# Side-chain changes in a minibinder against an Aeromonas DUF469 protein

The starting design was a 93-residue minibinder that lay against a DUF469 domain-containing protein from Aeromonas, using its first helix and the loop that follows.

Target sequence: MYDPTKKRSRRLRKKLHLGEFQKFGFPLTFTFDPQQTDFDEALDNWLAFAESQAWGFYGGGAIADHIINGYLCQFDGGTLTEQDRAASEKWLAAQPWVTSHQVAPLTDAWYGPFEA

Starting binder sequence: GPLTPEERALLLRVLREQRAIQKRISPHLKSVQLFRPPSGPVETLEEAVEIVREQQKLAFKPDAPEEVRERAIRELAELFLIFARLIHKARQQ

Computed backbone of the complex, before any changes:
């Protein structure tokens, strides 16, 4: 008898990334000031920050529109948290070349959604 | 199984080198995509190899002049062969 609250085995939960094996990430978008920087410099500065946090950034942007967007999750086996969302907001707010940013709520890093 | 710290460092190095190659054609592009979301977090060596392959495909956007694309393709192919060899060595005891 199927019971959705009863359990997949631990092995199946691990294989499917469910329950205690869930990981979380979040989408974000920001824009930059083309008078202060260019797309490649902005993206590389962002990627350096993400690397310093051990985050993987899965995204890119629209070069002529000066938009960078994508999805963040822990690069290894960990998970992101509300503190990580706050850290990304704080970092982006501190950069004089960032003109706007939106950091979306946490989502499931395997199943999404991956866009805001 | 899970990536070792050495394997993770190698993956990150390769992704940075792919980004550097992509940057040389970036002035000819309208958009950049570094990675596609369906891969999820990287937990295994097989996933890491797939990420490198997928990132290379995204680097070949068609807007750049043919000479620029051909050079980037050769550099990326050579980088992937180096990555595959180093990953193979990392799997040995």
């Amino acid at each position: 008898m199927y019971d959705p609250t009863k359990k997949r085995s631990r092995r199946l939960r691990k294989k499917l990334h469910l329950g205690e094996f869930q990981k979380f990430g979040f989408p974000l978008t920001f824009t930059f000031d083309p008078q202060q920087t260019d797309f490649d410099e902005a993206l590389d500065n962002w990627l350096a920050f993400a690397e310093s946090q051990a985050w993987g950034f899965y995204g890119g942007g629209a070069i002529a529109d000066h938009i960078i967007n994508g999805y963040l999750c822990q690069f290894d086996g960990g998970t992101l948290t509300e503190q990580d969302r706050a850290a990304s907001e704080k970092w982006l707010a501190a950069q004089p070349w960032v003109t706007s940013h939106q950091v979306a709520p946490l989502t499931d890093a395997w199943y999404g959604p991956f866009e805001a | 199984g899970p990536l070792t710290p050495e394997e993770r460092a190698l993956l990150l190095r390769v992704l940075r080198e792919q980004r550097a190659i992509q940057k040389r054609i970036s002035p000819h592009l309208k958009s950049v995509q570094l990675f596609r979301p369906p891969s999820g977090p990287v937990e295994t060596l097989e996933e890491a190899v797939e990420i490198v392959r997928e990132q290379q495909k995204l680097a070949f956007k068609p807007d750049a002049p043919e000479e620029v694309r051909e050079r980037a393709i050769r550099e990326l192919a050579e980088l992937f062969l180096i990555f595959a060899r180093l990953i193979h060595k990392a799997r040995q005891q």

Along the binder's helix, Arg8, Leu11, Leu12 and Leu15 gathered around target Phe75, while Arg16, Arg19 and Lys23 formed salt bridges to an acidic patch comprising target Asp40, Asp44 and Glu51. In the loop, binder Lys30, Val32 and Leu34 paired their backbone with that of target Ile63, Gly61 and Gly59, respectively.

All structures and effects here were computed rather than measured, each effect reflecting how a structure prediction rated the interface.

## Step 1. Leu12Phe/Leu29Lys

Binder Leu12 rested against target Phe75, and binder Leu29 grazed target Ile63. With both replaced, predicted affinity fell sharply. No reliable pose emerged; phenylalanine may have crowded the target's ring, but the lysine could also be responsible.

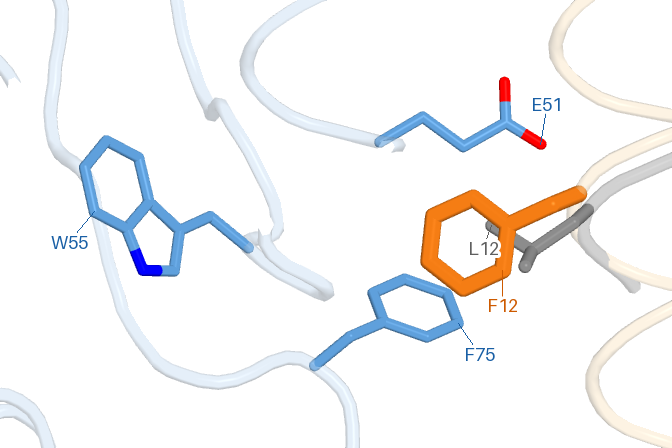
Leu12Phe is overlaid on the earlier pose near target Glu51, Trp55 and Phe75, with the old side chain gray, the new one orange and target residues blue. The close-ups each come from a single predicted structure, whose polar contacts are dashed; the text follows the consensus of the predictions, so the two can differ.

## Step 2. Leu58Asp

Leu58, in a binder loop, had no stable contact with the target. Aspartate there was predicted to be strongly deleterious, leaving the binding mode uncertain. The contacts do not explain this, though a charge replacing a hydrocarbon might disturb the binder's own packing.

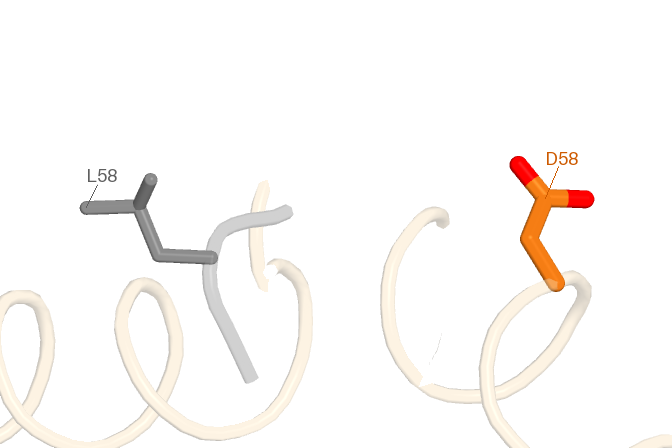
Leu58Asp is overlaid on the earlier pose, with no target residue near enough to draw.

## Step 3. Glu7Asp

This mutation shortened Glu7, a residue in the binder's first helix with no lasting target contact. Predicted binding was weaker. Aspartate made no steady contact either, so its lower helix propensity is a plausible cause.

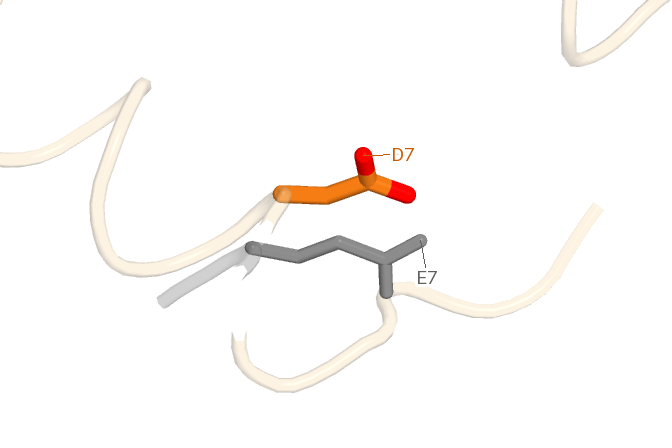
Glu7Asp is shown with no target residue in range.

## Step 4. Lys30Glu

Binder Lys30, whose main chain hydrogen-bonded to that of target Ile63, had its charge reversed. The change was expected to reduce affinity greatly, and the binder could not be placed with confidence. Repulsion from the acidic target, or simply loss of the lysine, might account for it.

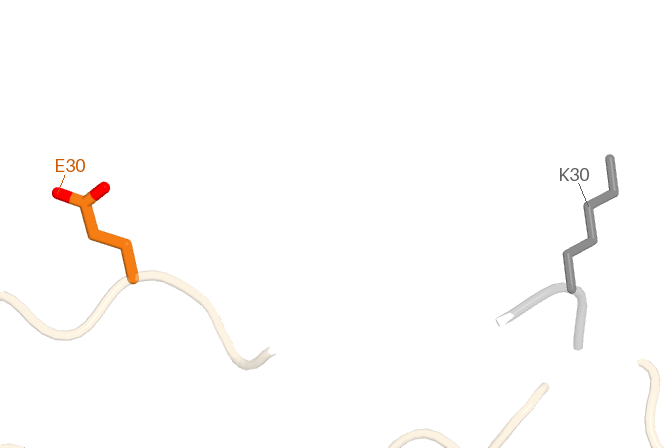
Lys30Glu is superimposed on the earlier pose, without any target residue close enough to show.

## Step 5. Gln33Ser/Pro37Phe

In the binder's loop, Gln33 lay against target Gly59, whereas Pro37 had no steady partner. The predicted effect of the pair was strongly negative, with no dependable pose. Losing either the glutamine's contact or the proline's rigidity could have unsettled the loop.

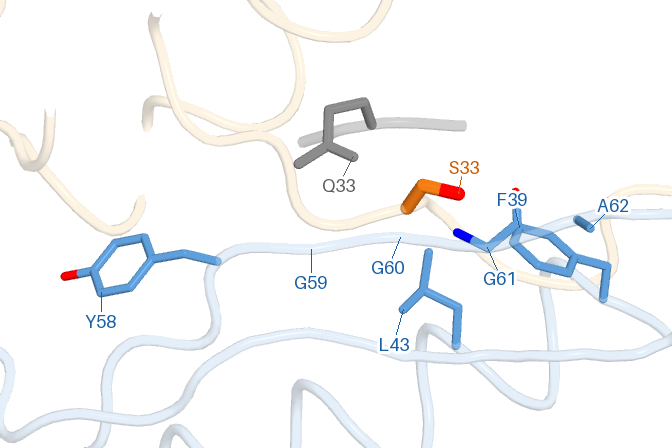
Gln33Ser is laid onto the earlier pose beside target residues including Tyr58, Gly59 and Gly60.

## Step 6. Arg19Phe/Lys23Thr

Binder Arg19 formed salt bridges with target Asp40 and Asp44, hydrogen-bonded to the Asp40 backbone and touched target Leu43. Binder Lys23 met both aspartates and formed an ion pair with Asp44. Predicted affinity fell steeply when both were replaced. The pose was unresolved, probably because neither new side chain can balance a carboxylate's charge.

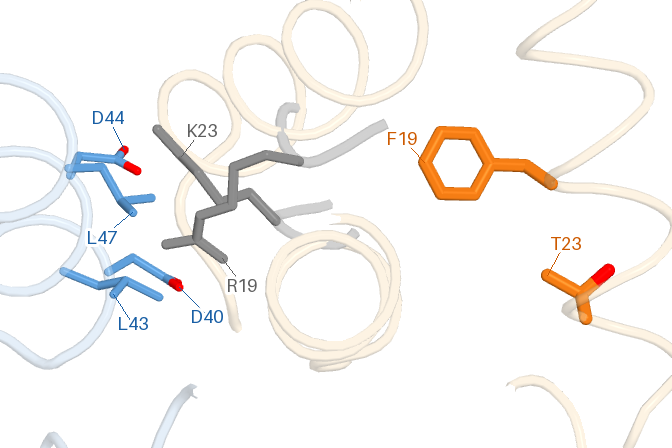
Arg19Phe/Lys23Thr is overlaid on the earlier pose, facing target Asp40, Leu43, Asp44 and Leu47.

## Step 7. Leu12Trp/Ser31Leu

Binder Leu12, next to target Phe75, was enlarged together with binder Ser31, which brushed target Gly61, Ala62 and Ile63. Predicted binding was much weaker, and no clear arrangement emerged. As in step 1, an aromatic ring may fit poorly at position 12, but a second mutation again clouds the inference.

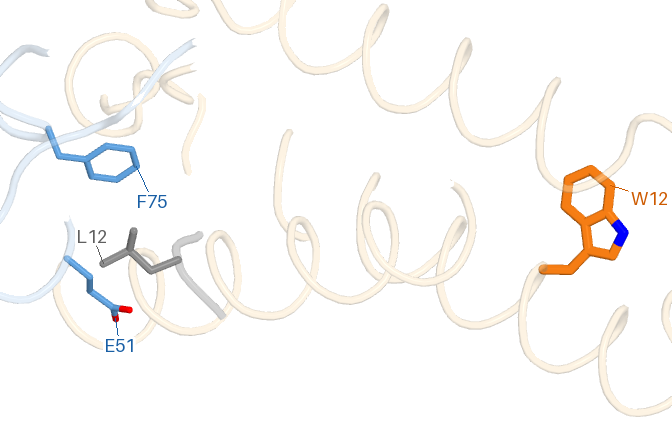
Leu12Trp is placed on the earlier pose near target Glu51 and Phe75.

## Step 8. Val32Ala/Leu34Phe

Besides their backbone bonds, binder Val32 contacted target Phe39 and Ile63, and binder Leu34 contacted target Leu43, Leu47 and Gly59. Shrinking the first and enlarging the second was predicted to be highly deleterious. New contacts could not be assigned reliably. Both replacements are nonpolar, which suggests that shape matters on this hydrophobic surface.

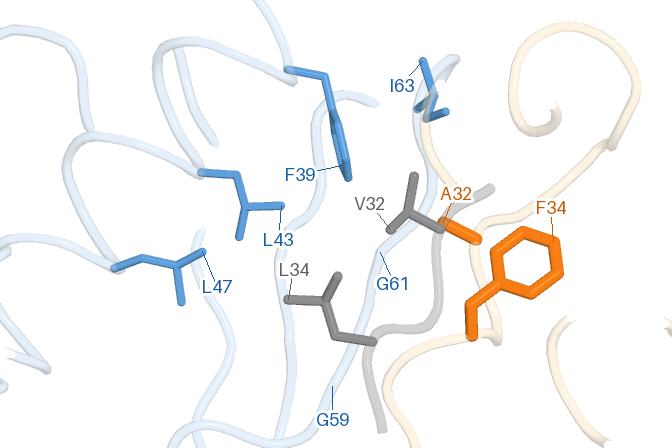
Val32Ala/Leu34Phe is shown among target Phe39, Leu43, Leu47, Gly59, Gly61 and Ile63.

## Step 9. Lys30Ile/Glu43Asp

Binder Lys30 paired with the backbone of target Ile63, while binder Glu43 formed a salt bridge with target Lys23 and leaned on target Trp110. The double mutation was expected to reduce affinity severely and gave no trustworthy pose. Aspartate may be too short for the salt bridge, although losing Lys30 might suffice.

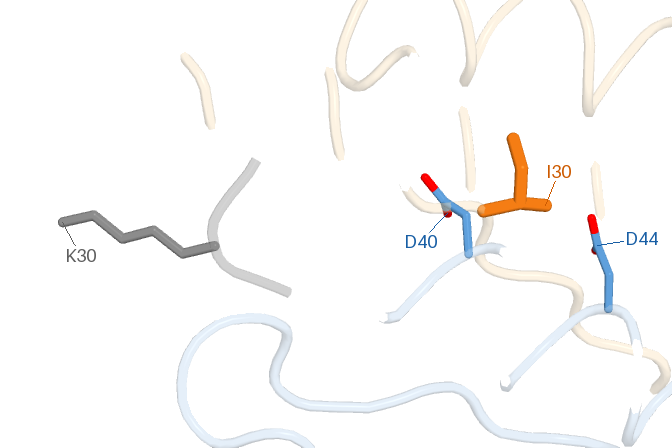
Lys30Ile is overlaid on the earlier pose with target Asp40 and Asp44.

## Step 10. Lys30Thr

Here binder Lys30, the backbone partner of target Ile63, became a neutral threonine. Predicted affinity dropped far below that of the current lead, and the pose was uncertain. Repulsion alone therefore cannot explain the results at this position. Glutamate, isoleucine and threonine all remove a positive charge, which may help attract this acidic target.

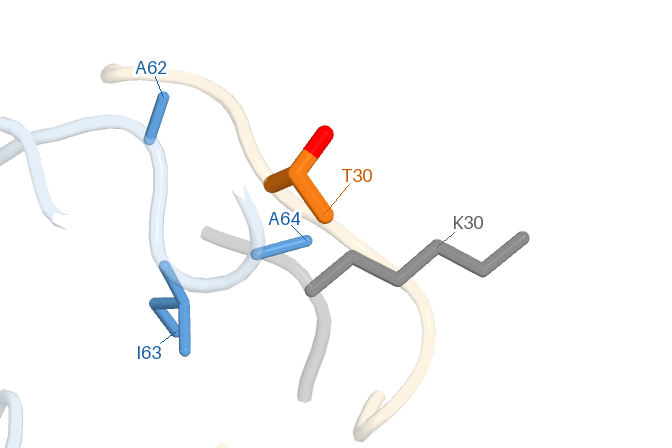
Lys30Thr is shown beside target Ala62, Ile63 and Ala64.

## Step 11. Val32Thr/Gly40Tyr

Binder Val32 sat against target Phe39 and Ile63, and binder Gly40 lightly met target Tyr58, Ala109 and Trp110. The predicted effect was heavily negative, without a well-defined complex. A hydroxyl on a nonpolar surface could be costly, as could a bulky ring replacing a flexible glycine.

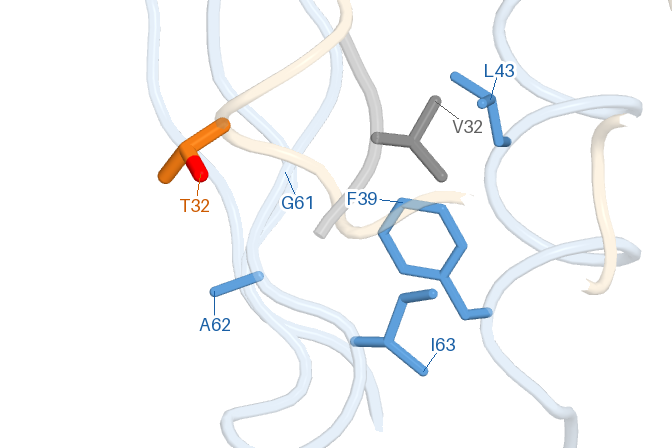
Val32Thr is superimposed on the earlier pose near target residues including Phe39, Leu43 and Ile63.

## Step 12. Ser26Arg/Glu78Pro

Ser26, in the binder's first helix, hydrogen-bonded to target Asp40; Glu78, in its third, had no persistent target contact. Predicted binding was far weaker, so the starting design remained the current lead. No pose was dependable. Proline lacks the amide hydrogen that a helix needs and may have disrupted the fold, but this step could not separate the two mutations.

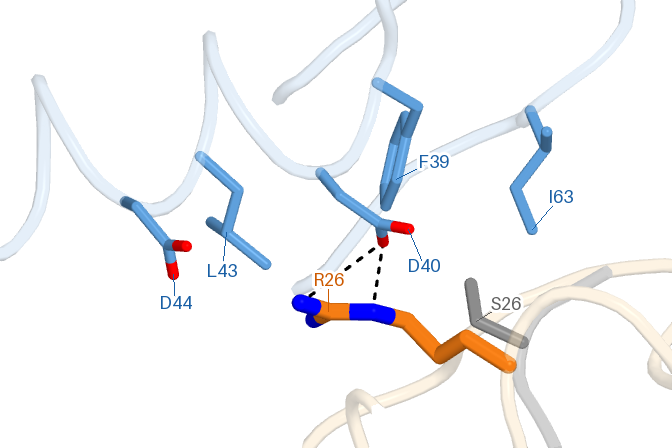
Ser26Arg is shown with target Phe39, Asp40, Leu43, Asp44 and Ile63.

## Step 13. Ile87Val

Ile87, in the binder's third helix, made no steady contact with the target. Trimming it to valine was predicted to be beneficial, and the variant became the current lead. Val87 also lacked a stable target contact, but binder Val42 gained a backbone hydrogen bond with target Phe75. Altered packing within the binder may have repositioned the loop.

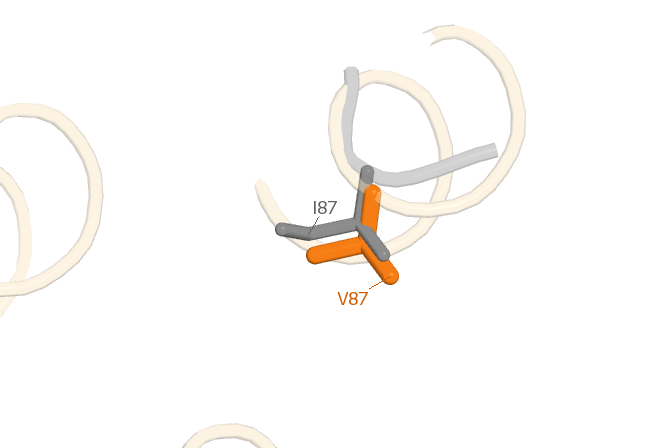
Ile87Val is shown with no target residue close enough to draw.

## Step 14. Leu10Glu/Ser26Arg

Two first-helix residues were changed in the Val87 binder: Leu10, which had no regular target contact, and Ser26, the hydrogen-bond partner of target Asp40. Predicted affinity rose greatly, and both mutations joined the current lead.

Binder Arg26 formed a salt bridge with target Asp40 and lay against target Ile63, and the pose shifted. Binder Leu34, Phe83 and Arg91 gained contacts with target Phe57, Tyr58 and Trp110, respectively. Meanwhile, binder Arg19 lost its hydrogen bond to the Asp40 backbone, and binder Leu34 and Pro41 parted from target Leu47 and Ala109.

Arginine plausibly suits this boundary between acidic and nonpolar surfaces, which points toward proline as the problem in step 12. It was never tested alone, however, so Glu10 may share the credit.

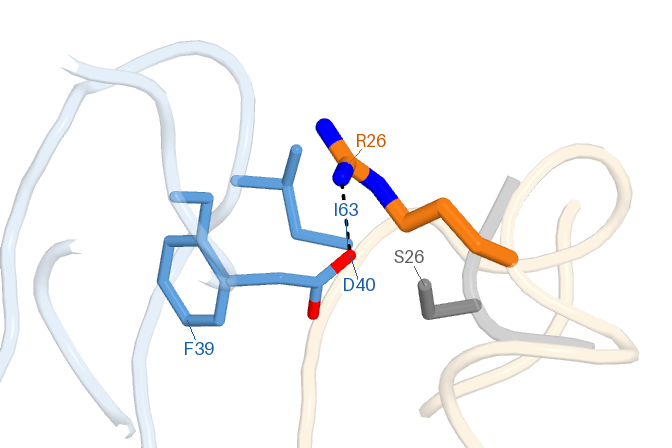
Ser26Arg is shown beside target Phe39, Asp40 and Ile63.

## Step 15. Arg19Val/Gln93Asn

In the current lead, Arg19 bridged target Asp40 and Asp44 and touched target Leu43 and Leu47. The binder's terminal Gln93 skimmed target His17 and Lys23. Replacing both was expected to reduce affinity substantially, and the binder's placement became unreliable. As in step 6, lost salt bridges are the likeliest cause.

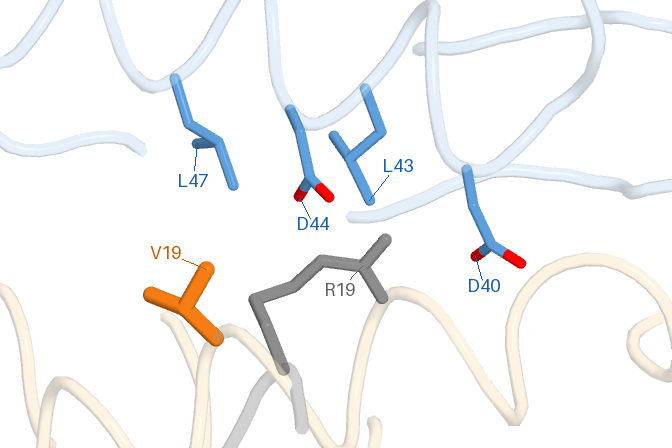
Arg19Val is laid onto the earlier pose opposite target Asp40, Leu43, Asp44 and Leu47.

## Step 16. Val32Leu

Binder Val32, still seated on target Phe39 and Ile63, was exchanged for leucine. Predicted binding was much weaker, with no convincing pose. Since hydrophobicity was preserved, the site probably depends on valine's size or on its beta branching, which favors an extended backbone. The earlier alanine may have been too small, and threonine too polar.

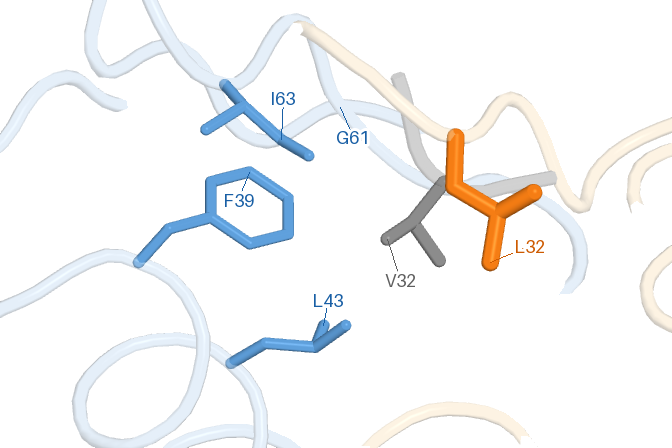
Val32Leu is overlaid on the earlier pose among target Phe39, Leu43, Gly61 and Ile63.

## Step 17. Leu12Val/Arg36Ala

Binder Leu12 contacted target Glu51 and Phe75, while binder Arg36 only just reached target Tyr58. The predicted effect of shortening both was strongly negative, and the pose was undetermined. Valine may fall short of Phe75 where aromatic rings were too bulky, though every mutation at position 12 had a companion.

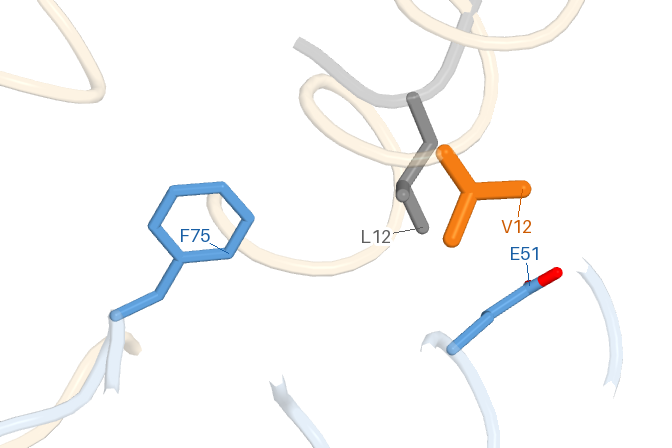
Leu12Val is shown near target Glu51 and Phe75.

## The resulting design and the target's preferences

The best design was that of step 14, Leu10Glu/Ser26Arg/Ile87Val, with a confidently modelled interface and far stronger predicted binding than the start.

Final binder sequence: GPLTPEERAELLRVLREQRAIQKRIRPHLKSVQLFRPPSGPVETLEEAVEIVREQQKLAFKPDAPEEVRERAIRELAELFLIFARLVHKARQQ

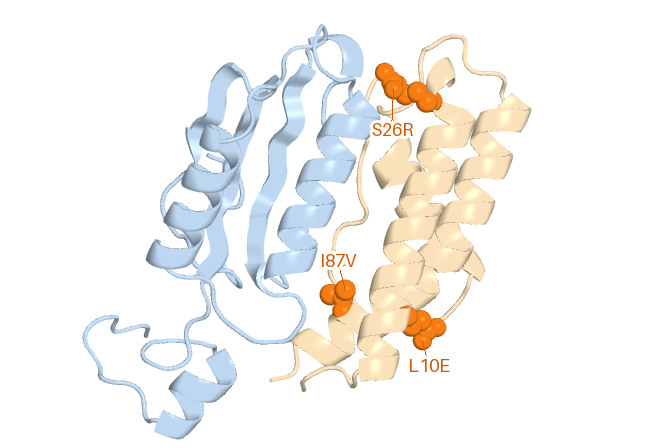
The final complex shows the target in pale blue and the binder in pale orange, with the Leu10Glu, Ser26Arg and Ile87Val side chains as orange spheres.

The predictions favor a binder helix with leucines at 11, 12 and 15 around target Phe75, followed by long basic side chains at 16, 19, 23 and 26 facing target Glu51, Asp44 and Asp40. In the binder's loop, they favor backbone pairing with target Ile63, Gly61 and Gly59, carried by lysine at 30, valine at 32 and leucine at 34; single mutations support the first two most directly. Binder Pro37 and Phe83 add nonpolar rings against target Tyr58, and binder Arg91 reaches target Trp110.

The predictions argue against removing positive charge near the acidic patch and against resizing the hydrophobic contact residues. Away from the interface, they favor valine at binder position 87 and disfavor aspartate at 7 or 58 and, probably, proline within the third helix.